The target is the surface-adhesin protein E-like domain-containing protein from Eikenella.

Target sequence: MKKVLLGVLLVLAGMTANAERMDDRWVLIGNTTEGGGVIYYDSQTITNNTVWFKIRYTSRNLPHIRTGQKFNESIAQFAISCPTRQMAEVSRVFYLRGRTIASGSSQYLKYDPITPDTIGEIAYRVVCQETERQYF

Starting nanobody, numbered sequentially along the chain: EVQLVESGGGLVQAGGSLRLFCAASGFSVGDYDMAWLRQAPGKRREWVALIYDDGWIVYADSVKDRFTISRDNAKNTVSLQMNSLKPEDTAIYFCARVIGYRYTLWGQGTQVTVSS

Here is the predicted structure of the unmutated complex.
């Protein structure tokens, strides 16, 4: 939980979570508060209580993974327990300008409560409440 | 006093497998992030695998799907299973404890040599 949720502070851009084109796979949902990142979810792979998120950074001061390597994009899979309102990060891949530099996964899933006003709340809404992904 | 001791290195043919062990004393491996790093001749030390205290595991892309890091809290050890070894994997392999994004304790290292 703390490594997943504390590393990302989601600031929603209000009603601007729009699909720039109706055929776009990655739907913009907000920005990170401190890292200069833009957050998307994958509208085409929401299945069986999982959702993929992408965070892309365009600043000159790129984030680092804990081992010191810089990355400008990560793609992470979350599993959502709808009955208990909990979530777990399943995996994450780190990219630097299109090249995979590292990948991580949980040895076993650790479900934690979903905190309001976090990426977890958005993941829960997308997965559990059958929200139409193209509302504009 | 706290200590890490690596073992299990040796000479192996390309395509072979080897398992490294890291024994900790003076602290519990389950309470810290633990890492394997390697240093080839003339190169900087580079990380290859990291296991977080909460069970997250991260691999460098160069070893993904070939190396497996694991932790045994009962034996207080961290292991690295290395499969499909390549000559470029030849290096001294080090175990390390991680606190606050820093390697705070190192072992002496164990040599792995992969012949072609």
């Amino acid at each position: 939980m703390k490594k997943v949720l504390l590393g990302v502070l989601l600031v929603l851009a209000g009603m601007t979570a729009n699909a720039e084109r109706m055929d776009d796979r990655w739907v913009l949902i907000g920005n990170t508060t401190e890292g200069g990142g833009v957050i998307y979810y994958d509208s085409q792979t929401i299945t069986n209580n999982t959702v993929w998120f992408k965070i892309r950074y365009t600043s000159r001061n790129l984030p680092h993974i804990r081992t010191g390597q810089k990355f400008n994009e990560s793609i992470a899979q979350f599993a959502i327990s709808c009955p208990t309102r909990q979530m777990a990060e399943v995996s994450r891949v780190f990219y630097l300008r299109g090249r995979t530099i590292a990948s991580g996964s949980s040895q076993y899933l650790k479900y934690d409560p979903i905190t309001p006003d976090t990426i977890g709340e958005i993941a829960y809404r997308v997965v559990c409440q059958e929200t139409e992904r193209q509302y504009f | 006093e706290v200590q890490l001791v690596e073992s299990g290195g040796g000479l192996v043919q390309a395509g072979g497998s080897l398992r490294l062990f890291c024994a900790a004393s003076g602290f519990s491996v389950g309470d810290y992030d633990m890492a394997w790093l390697r240093q080839a001749p003339g190169k900087r030390r580079e990380w290859v695998a990291l296991i977080y205290d909460d069970g997250w595991i991260v691999y460098a892309d160069s070893v993904k799907d070939r190396f497996t890091i694991s932790r045994d809290n009962a034996k207080n050890t961290v292991s690295l299973q290395m499969n499909s070894l390549k000559p470029e994997d030849t290096a001294i392999y080090f175990c390390a404890r991680v606190i606050g994004y820093r390697y705070t304790l190192w072992g002496q290292g164990t040599q792995v040599t992969v012949s072609s």

All structures and effects on binding are computed, not measured, and reflect how a structure prediction model judges the interface.

The model output for Y52->F is impaired binding to the target. In the starting design, Y52 of the binder's CDR2 rests against the target's R66. Phenylalanine keeps the ring and removes only the hydroxyl, yet the nanobody can no longer be placed on the target with confidence. A polar group may matter beside this arginine, although the original contact does not reveal what the hydroxyl contributes. The starting design remains the incumbent, the design against which the next variant is compared.

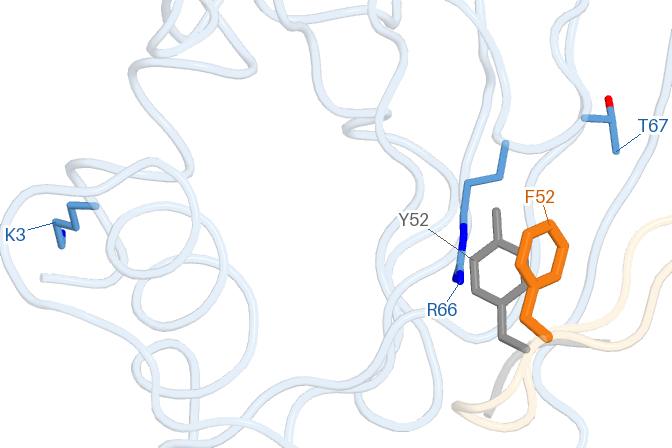
The Y52->F edit near target K3, R66 and T67, with the old side chain in gray, the new one in orange and target residues in blue. These views use one predicted model apiece and draw its polar contacts as dashes; the text goes by what most predictions agree on, which may be fewer bonds.

For Y52->Q, the predicted result is greatly improved binding. Glutamine keeps the contact that tyrosine made with the target's R66 and adds a hydrogen bond to it. The guanidinium group of arginine is a good hydrogen-bond donor, and a flexible amide can offer it an oxygen, which probably explains why glutamine does better here than either aromatic residue. The edit is carried forward.

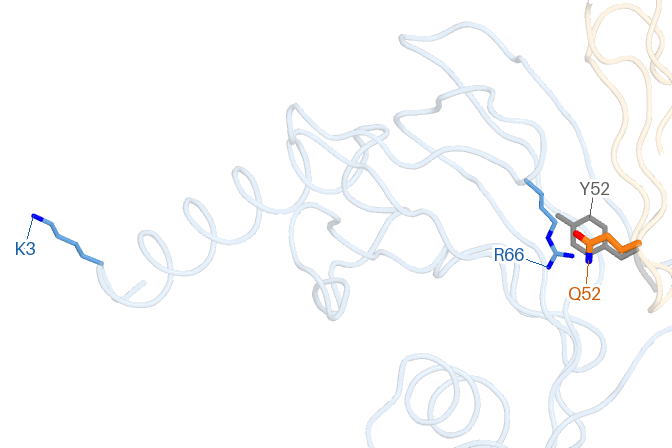
The Y52->Q edit with target K3 and R66.

Following I57->K/V58->P, the target is expected to be bound far worse than by the incumbent. Both positions lie in CDR2, where the binder's I57 forms a backbone hydrogen bond with target S105 and touches Q107, while the binder's V58 lies against target G104. The variant has no reliable docked arrangement. Proline restricts the backbone and lacks an amide hydrogen, so it may distort a segment that pairs with a target strand, though the lysine could also contribute. Neither edit is kept.

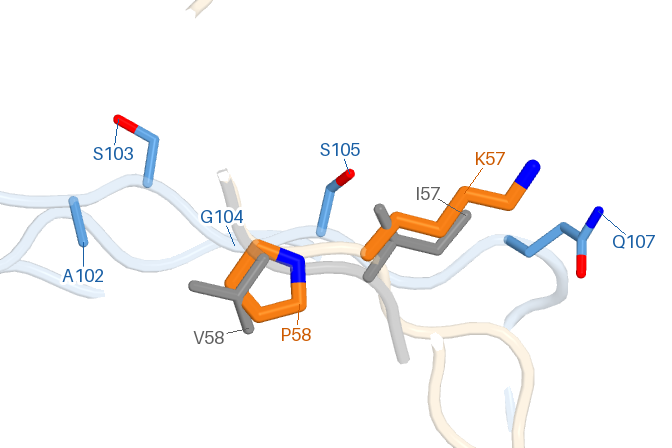
The I57->K/V58->P variant laid onto the earlier design's pose, beside target A102 through S105 and Q107.

Variant V58->L/I99->V behaves in the model as an improved binder. Where the binder's V58 met target G104, the longer leucine reaches F94 and S103, plausibly gaining from a hydrophobic contact with the phenylalanine ring. Position 99 in CDR3 has no stable target contact with either side chain. Next to it, however, the backbone of binder G100 gains a hydrogen bond to target R66, while binder Y101 loses contact with target H64. The benefit could come from either loop, and both edits enter the incumbent.

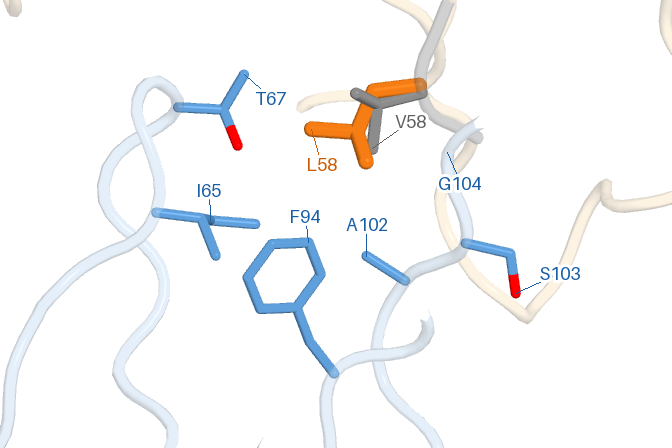
The V58->L edit among target I65, T67, F94, A102, S103 and G104.

The model says Y59->F/Y101->G weakens the interface. In CDR2, F59 preserves the backbone hydrogen bond that Y59 made with target S103. In CDR3, glycine removes the ring that lay against target R66 and leaves only a glancing contact, and the neighboring G100 loses its bond to that arginine. Binder L50 and Q52 now lean on R66, and binder W47 on target I65, without making up the difference. The CDR3 losses seem the likelier cause, but the edits are not separated, and the incumbent stands.

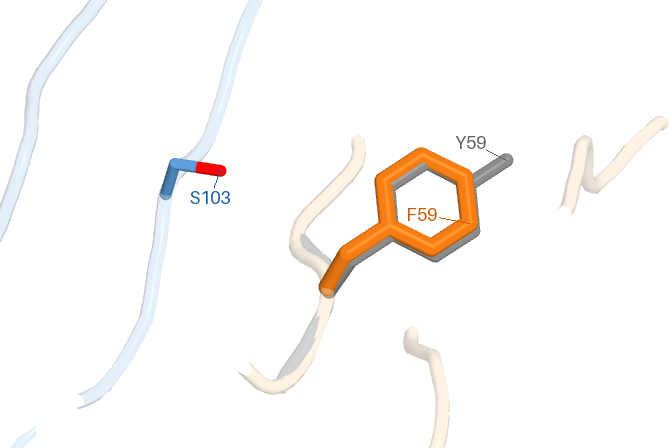
The Y59->F edit beside target S103.

For I51->F/D54->N, the model returns impaired binding. In CDR2, phenylalanine turns the marginal contact between position 51 and target Q107 into a firmer one. The binder's D54 had lain against target K110, an electrostatically reasonable pairing that neutral asparagine does not maintain. Binder Q52 also loses its hydrogen bond to target R66, although binder L50 gains contact there. The added packing apparently does not repay the lost polar interactions, and the pair is discarded.

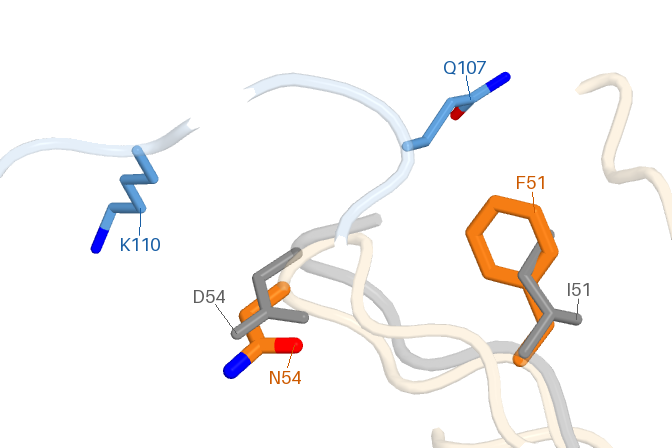
The I51->F/D54->N edits with target Q107 and K110.

The prediction for D33->Y/Y103->V comes down to much poorer binding. D33, in the binder's CDR1, forms a salt bridge with target R66, whereas tyrosine merely rests against the arginine. The hydrogen bond from binder Q52 to R66 also disappears, and binder L50 comes into contact with it. In CDR3, Y103 only grazed target T67, and valine makes no lasting contact. Loss of the charge pair is the most evident explanation, although Y103 may also support its own loop. The incumbent is unchanged.

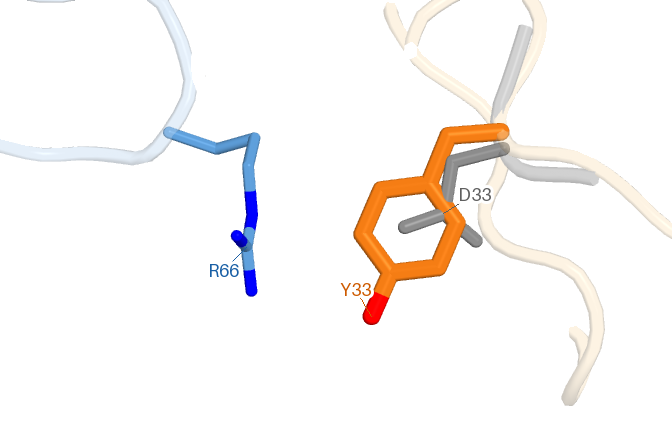
The D33->Y edit facing target R66.

With G55->E/G100->S, the target is expected to be held less well than by the incumbent. Glutamate at CDR2 position 55 retains the backbone hydrogen bond with target Q107, but serine at CDR3 position 100 loses the one that glycine made to target R66. Binder W56 also parts from target R92. New packing of binder L50 and Q52 on target R66, and of binder L58 on target I65, does not compensate. Glycine may allow a CDR3 conformation that serine disfavors, though this pair cannot establish it. Both edits are dropped.

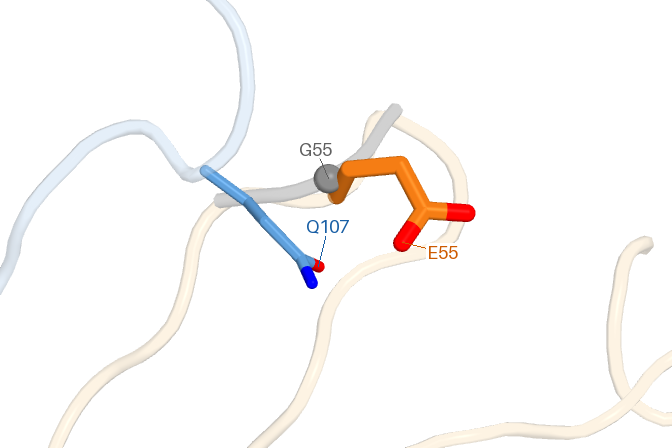
The G55->E edit beside target Q107.

Variant D33->Y/L50->N is modelled as a compromised binder. Tyrosine again replaces the salt bridge to target R66 with simple packing, and the smaller, polar N50 in CDR2 scarcely reaches target T67, against which leucine sat. Binder Q52 and G100 both lose their hydrogen bonds to R66. The result suggests that covering this arginine with a ring is a poor substitute for meeting its charge, although the loss at T67 may add to the cost. The variant is set aside.

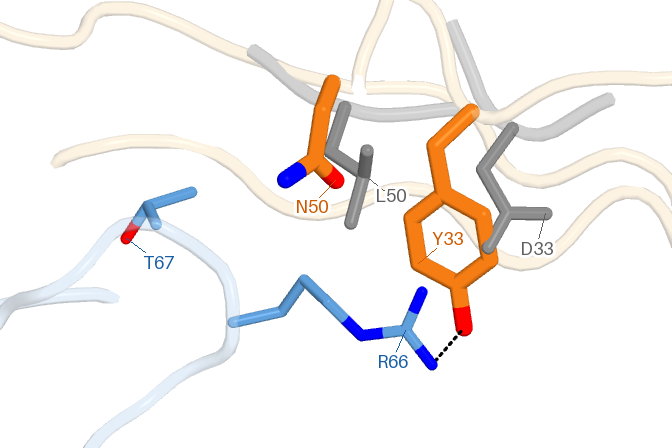
The D33->Y/L50->N edits with target R66 and T67.

According to the model, S28->T leaves the interface essentially intact. Neither serine nor threonine at this CDR1 position engages the target consistently. Adding a methyl group away from the contact surface would be expected to matter little, and the incumbent keeps S28.

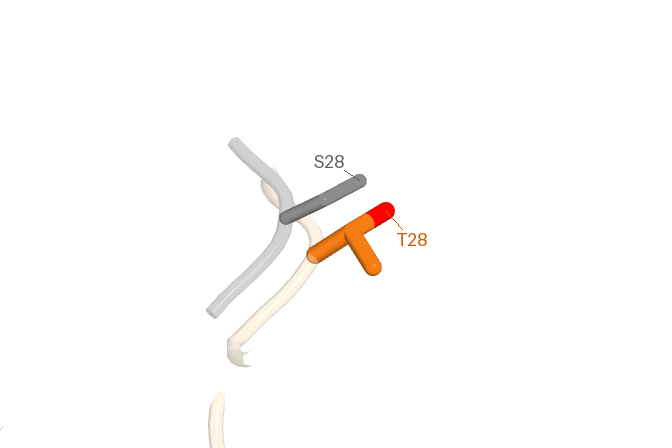
The S28->T edit, with no target residue close enough to be drawn.

The computed output for G100->Y is impaired binding. The backbone hydrogen bond from this CDR3 position to target R66 is lost, and the tyrosine finds no stable contact of its own. Binder W47 and L58 gain contact with target I65, but not to any net advantage. This single edit isolates position 100 and agrees with the earlier serine variant: with both a small and a large side chain failing to keep the bond, the backbone freedom of glycine is probably what counts. G100 is retained.

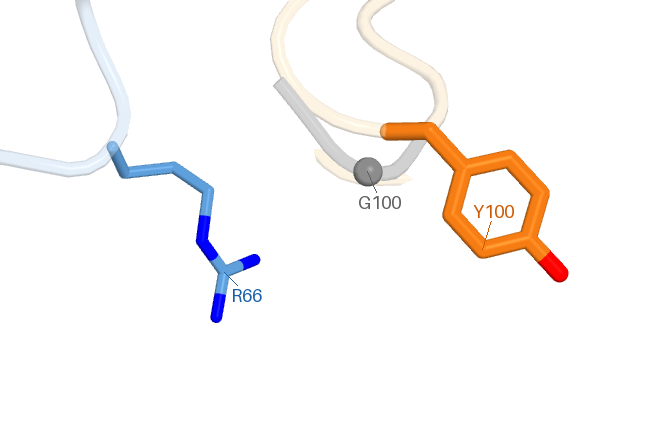
The G100->Y edit near target R66.

The predicted outcome of G55->W/W56->N is far poorer binding. In the incumbent's CDR2, G55 forms a backbone hydrogen bond with target Q107, and W56 spreads across two target strands, covering E89 through R92 and G104 through S106. The variant cannot be docked with confidence. Asparagine is too small to replace that broad indole surface, and a tryptophan moved one position along evidently does not rescue it, though the new bulk may carry its own penalty. Neither edit survives.

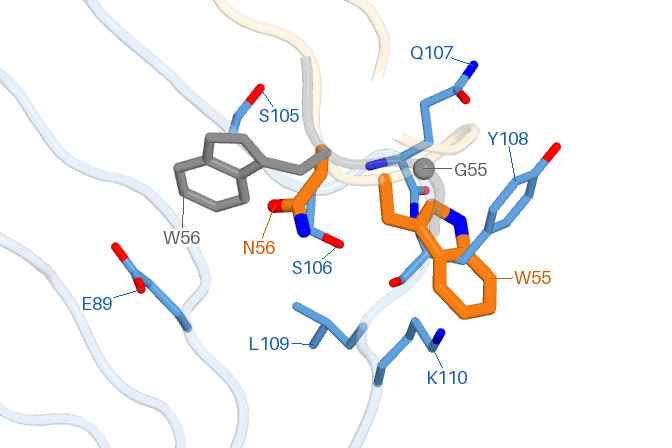
The G55->W/W56->N variant laid onto the earlier design's pose, with target E89 and S105 through K110.

After L50->E/G100->D, the target is predicted to be bound worse than by the incumbent. The binder's E50 forms a new salt bridge with target R66 in place of leucine's packing on T67. However, binder Q52 loses its hydrogen bond to R66, and D100 lacks the backbone bond that glycine made. More negative charge near an arginine is therefore not automatically helpful, perhaps because it displaces existing partners. Since G100 is replaced at the same time, the effect of E50 alone remains unknown. The incumbent holds.

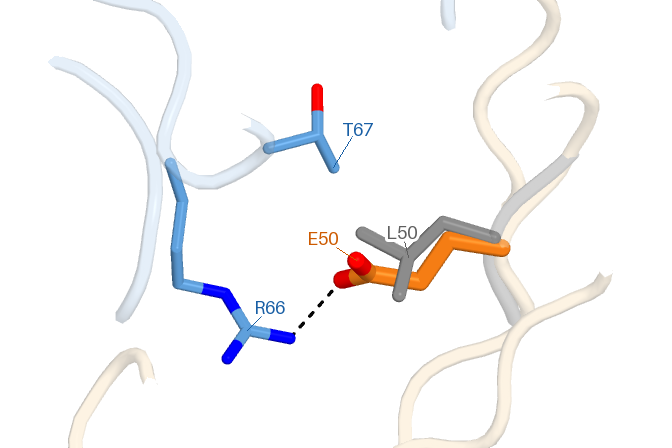
The L50->E edit with target R66 and T67.

Variant D33->N/L58->I behaves computationally as a weaker binder. Asparagine has nearly the shape of the binder's D33 but no charge, and it makes no steady contact where aspartate bridged to target R66. Binder G100 loses its bond to R66 as well. In CDR2, I58 keeps leucine's contacts with target F94 and S103 and adds A102 and G104. With that packing preserved, the missing charge is the more plausible cause, in line with both D33->Y variants. The pair is not adopted.

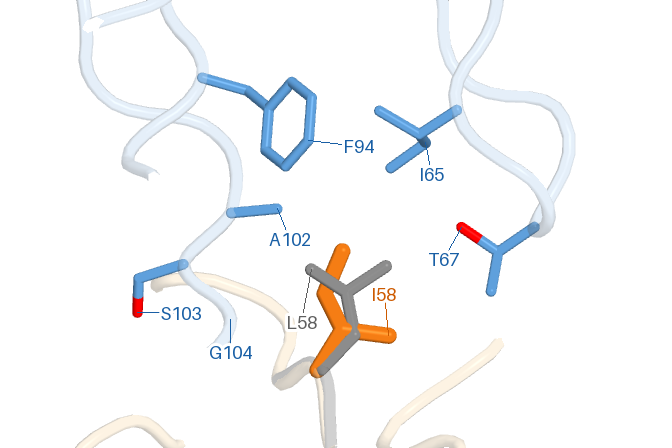
The L58->I edit among target I65, T67, F94, A102, S103 and G104.

The model indicates that G55->Y/I57->Q leaves the interface about as strong as before. The binder's Y55 keeps the backbone hydrogen bond with target Q107 and adds contacts with Y108 and K110. The binder's Q57, like isoleucine, bonds to the backbone of target S105 and touches Q107. Main-chain pairing can evidently accommodate quite different side chains here, but the added aromatic contact brings no net gain in this combination. The incumbent stays.

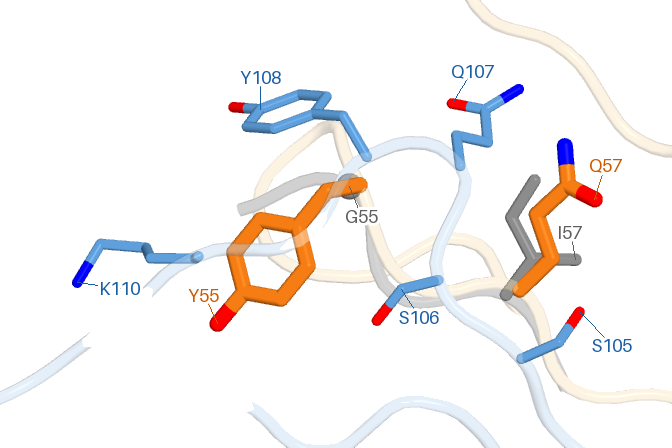
The G55->Y/I57->Q edits alongside target S105, S106, Q107, Y108 and K110.

For I51->T/Q52->E, the model output is improved binding. Glutamate at binder position 52 keeps roughly the reach of glutamine and converts its hydrogen bond with target R66 into a salt bridge. The binder's T51 gives up a faint contact with target Q107, and binder W56 loses contact with target V90. Adding charge at a position already suited to R66 is the likely source of the gain, although the threonine's share is not isolated. This variant becomes the incumbent.

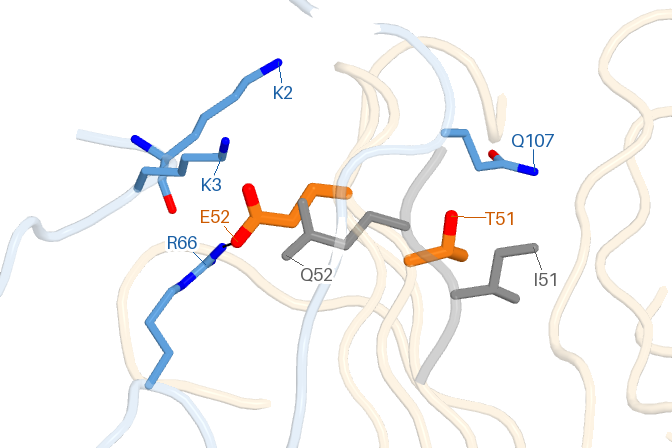
The I51->T/Q52->E edits with target K2, K3, R66 and Q107.

The computed verdict on G55->T is poorer binding. Threonine preserves the backbone hydrogen bond with target Q107 and adds contact with Y108, but binder W47 loses target Q69 and binder L58 loses target A102. Because the earlier tyrosine variant was tolerated, size alone is an unlikely explanation. Threonine branches close to the backbone and may strain this turn enough to shift the binder slightly. G55 is retained.

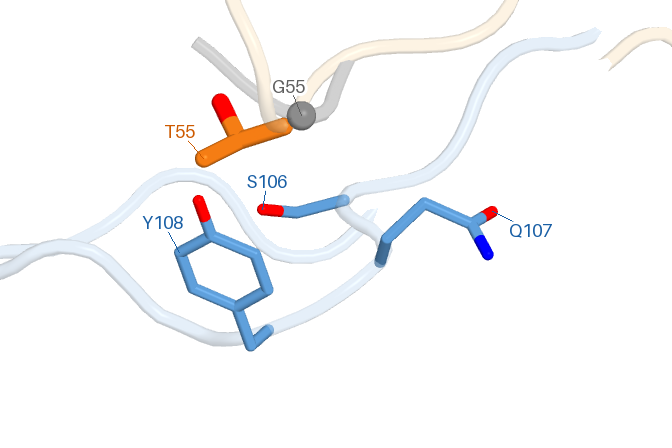
The G55->T edit beside target S106, Q107 and Y108.

The best design overall differs from the start by I51->T/Y52->E/V58->L/I99->V. It is predicted to bind far better than the starting nanobody, with a confidently modelled interface.

Final sequence: EVQLVESGGGLVQAGGSLRLFCAASGFSVGDYDMAWLRQAPGKRREWVALTEDDGWILYADSVKDRFTISRDNAKNTVSLQMNSLKPEDTAIYFCARVVGYRYTLWGQGTQVTVSS

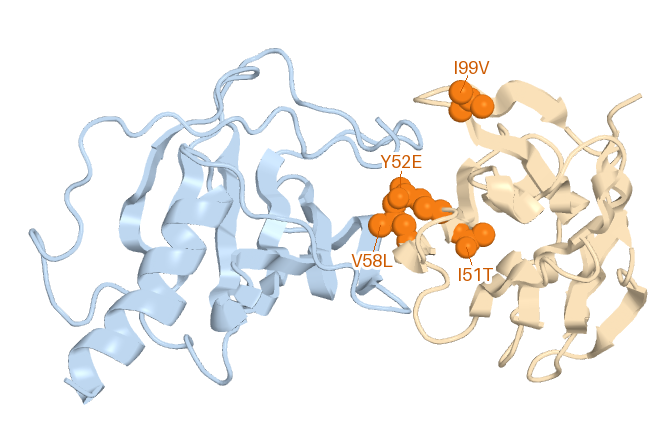
The whole final complex, with the target in pale blue, the binder in pale orange and the side chains that differ from the start as orange spheres.

The predictions favor a binder that surrounds the target's R66 with well-placed partners: acidic side chains at binder positions 33 and 52, glycine at 100 for a backbone hydrogen bond, and the ring of Y101 alongside. They also favor an undistorted CDR2 whose backbone at G55, I57 and Y59 pairs with target Q107, S105 and S103, continued by framework D61 with target I101. Hydrophobic side chains support that pairing, with a large aromatic at binder position 56 across the target's strands, leucine at 58 toward target F94, and binder W47 and L50 against target T67. In the final model, binder D53 adds a salt bridge to target K2, though no variant tests it.

The computed results argue against phenylalanine at binder position 52, threonine at 55 and replacement of G100. With less certainty, because the edits came in pairs, they also discourage neutralizing D33 or D54, removing the ring at 56 or 101, and placing proline in the paired segment. Extra packing is generally not favored when it comes at the expense of the polar bonds to the target's R66.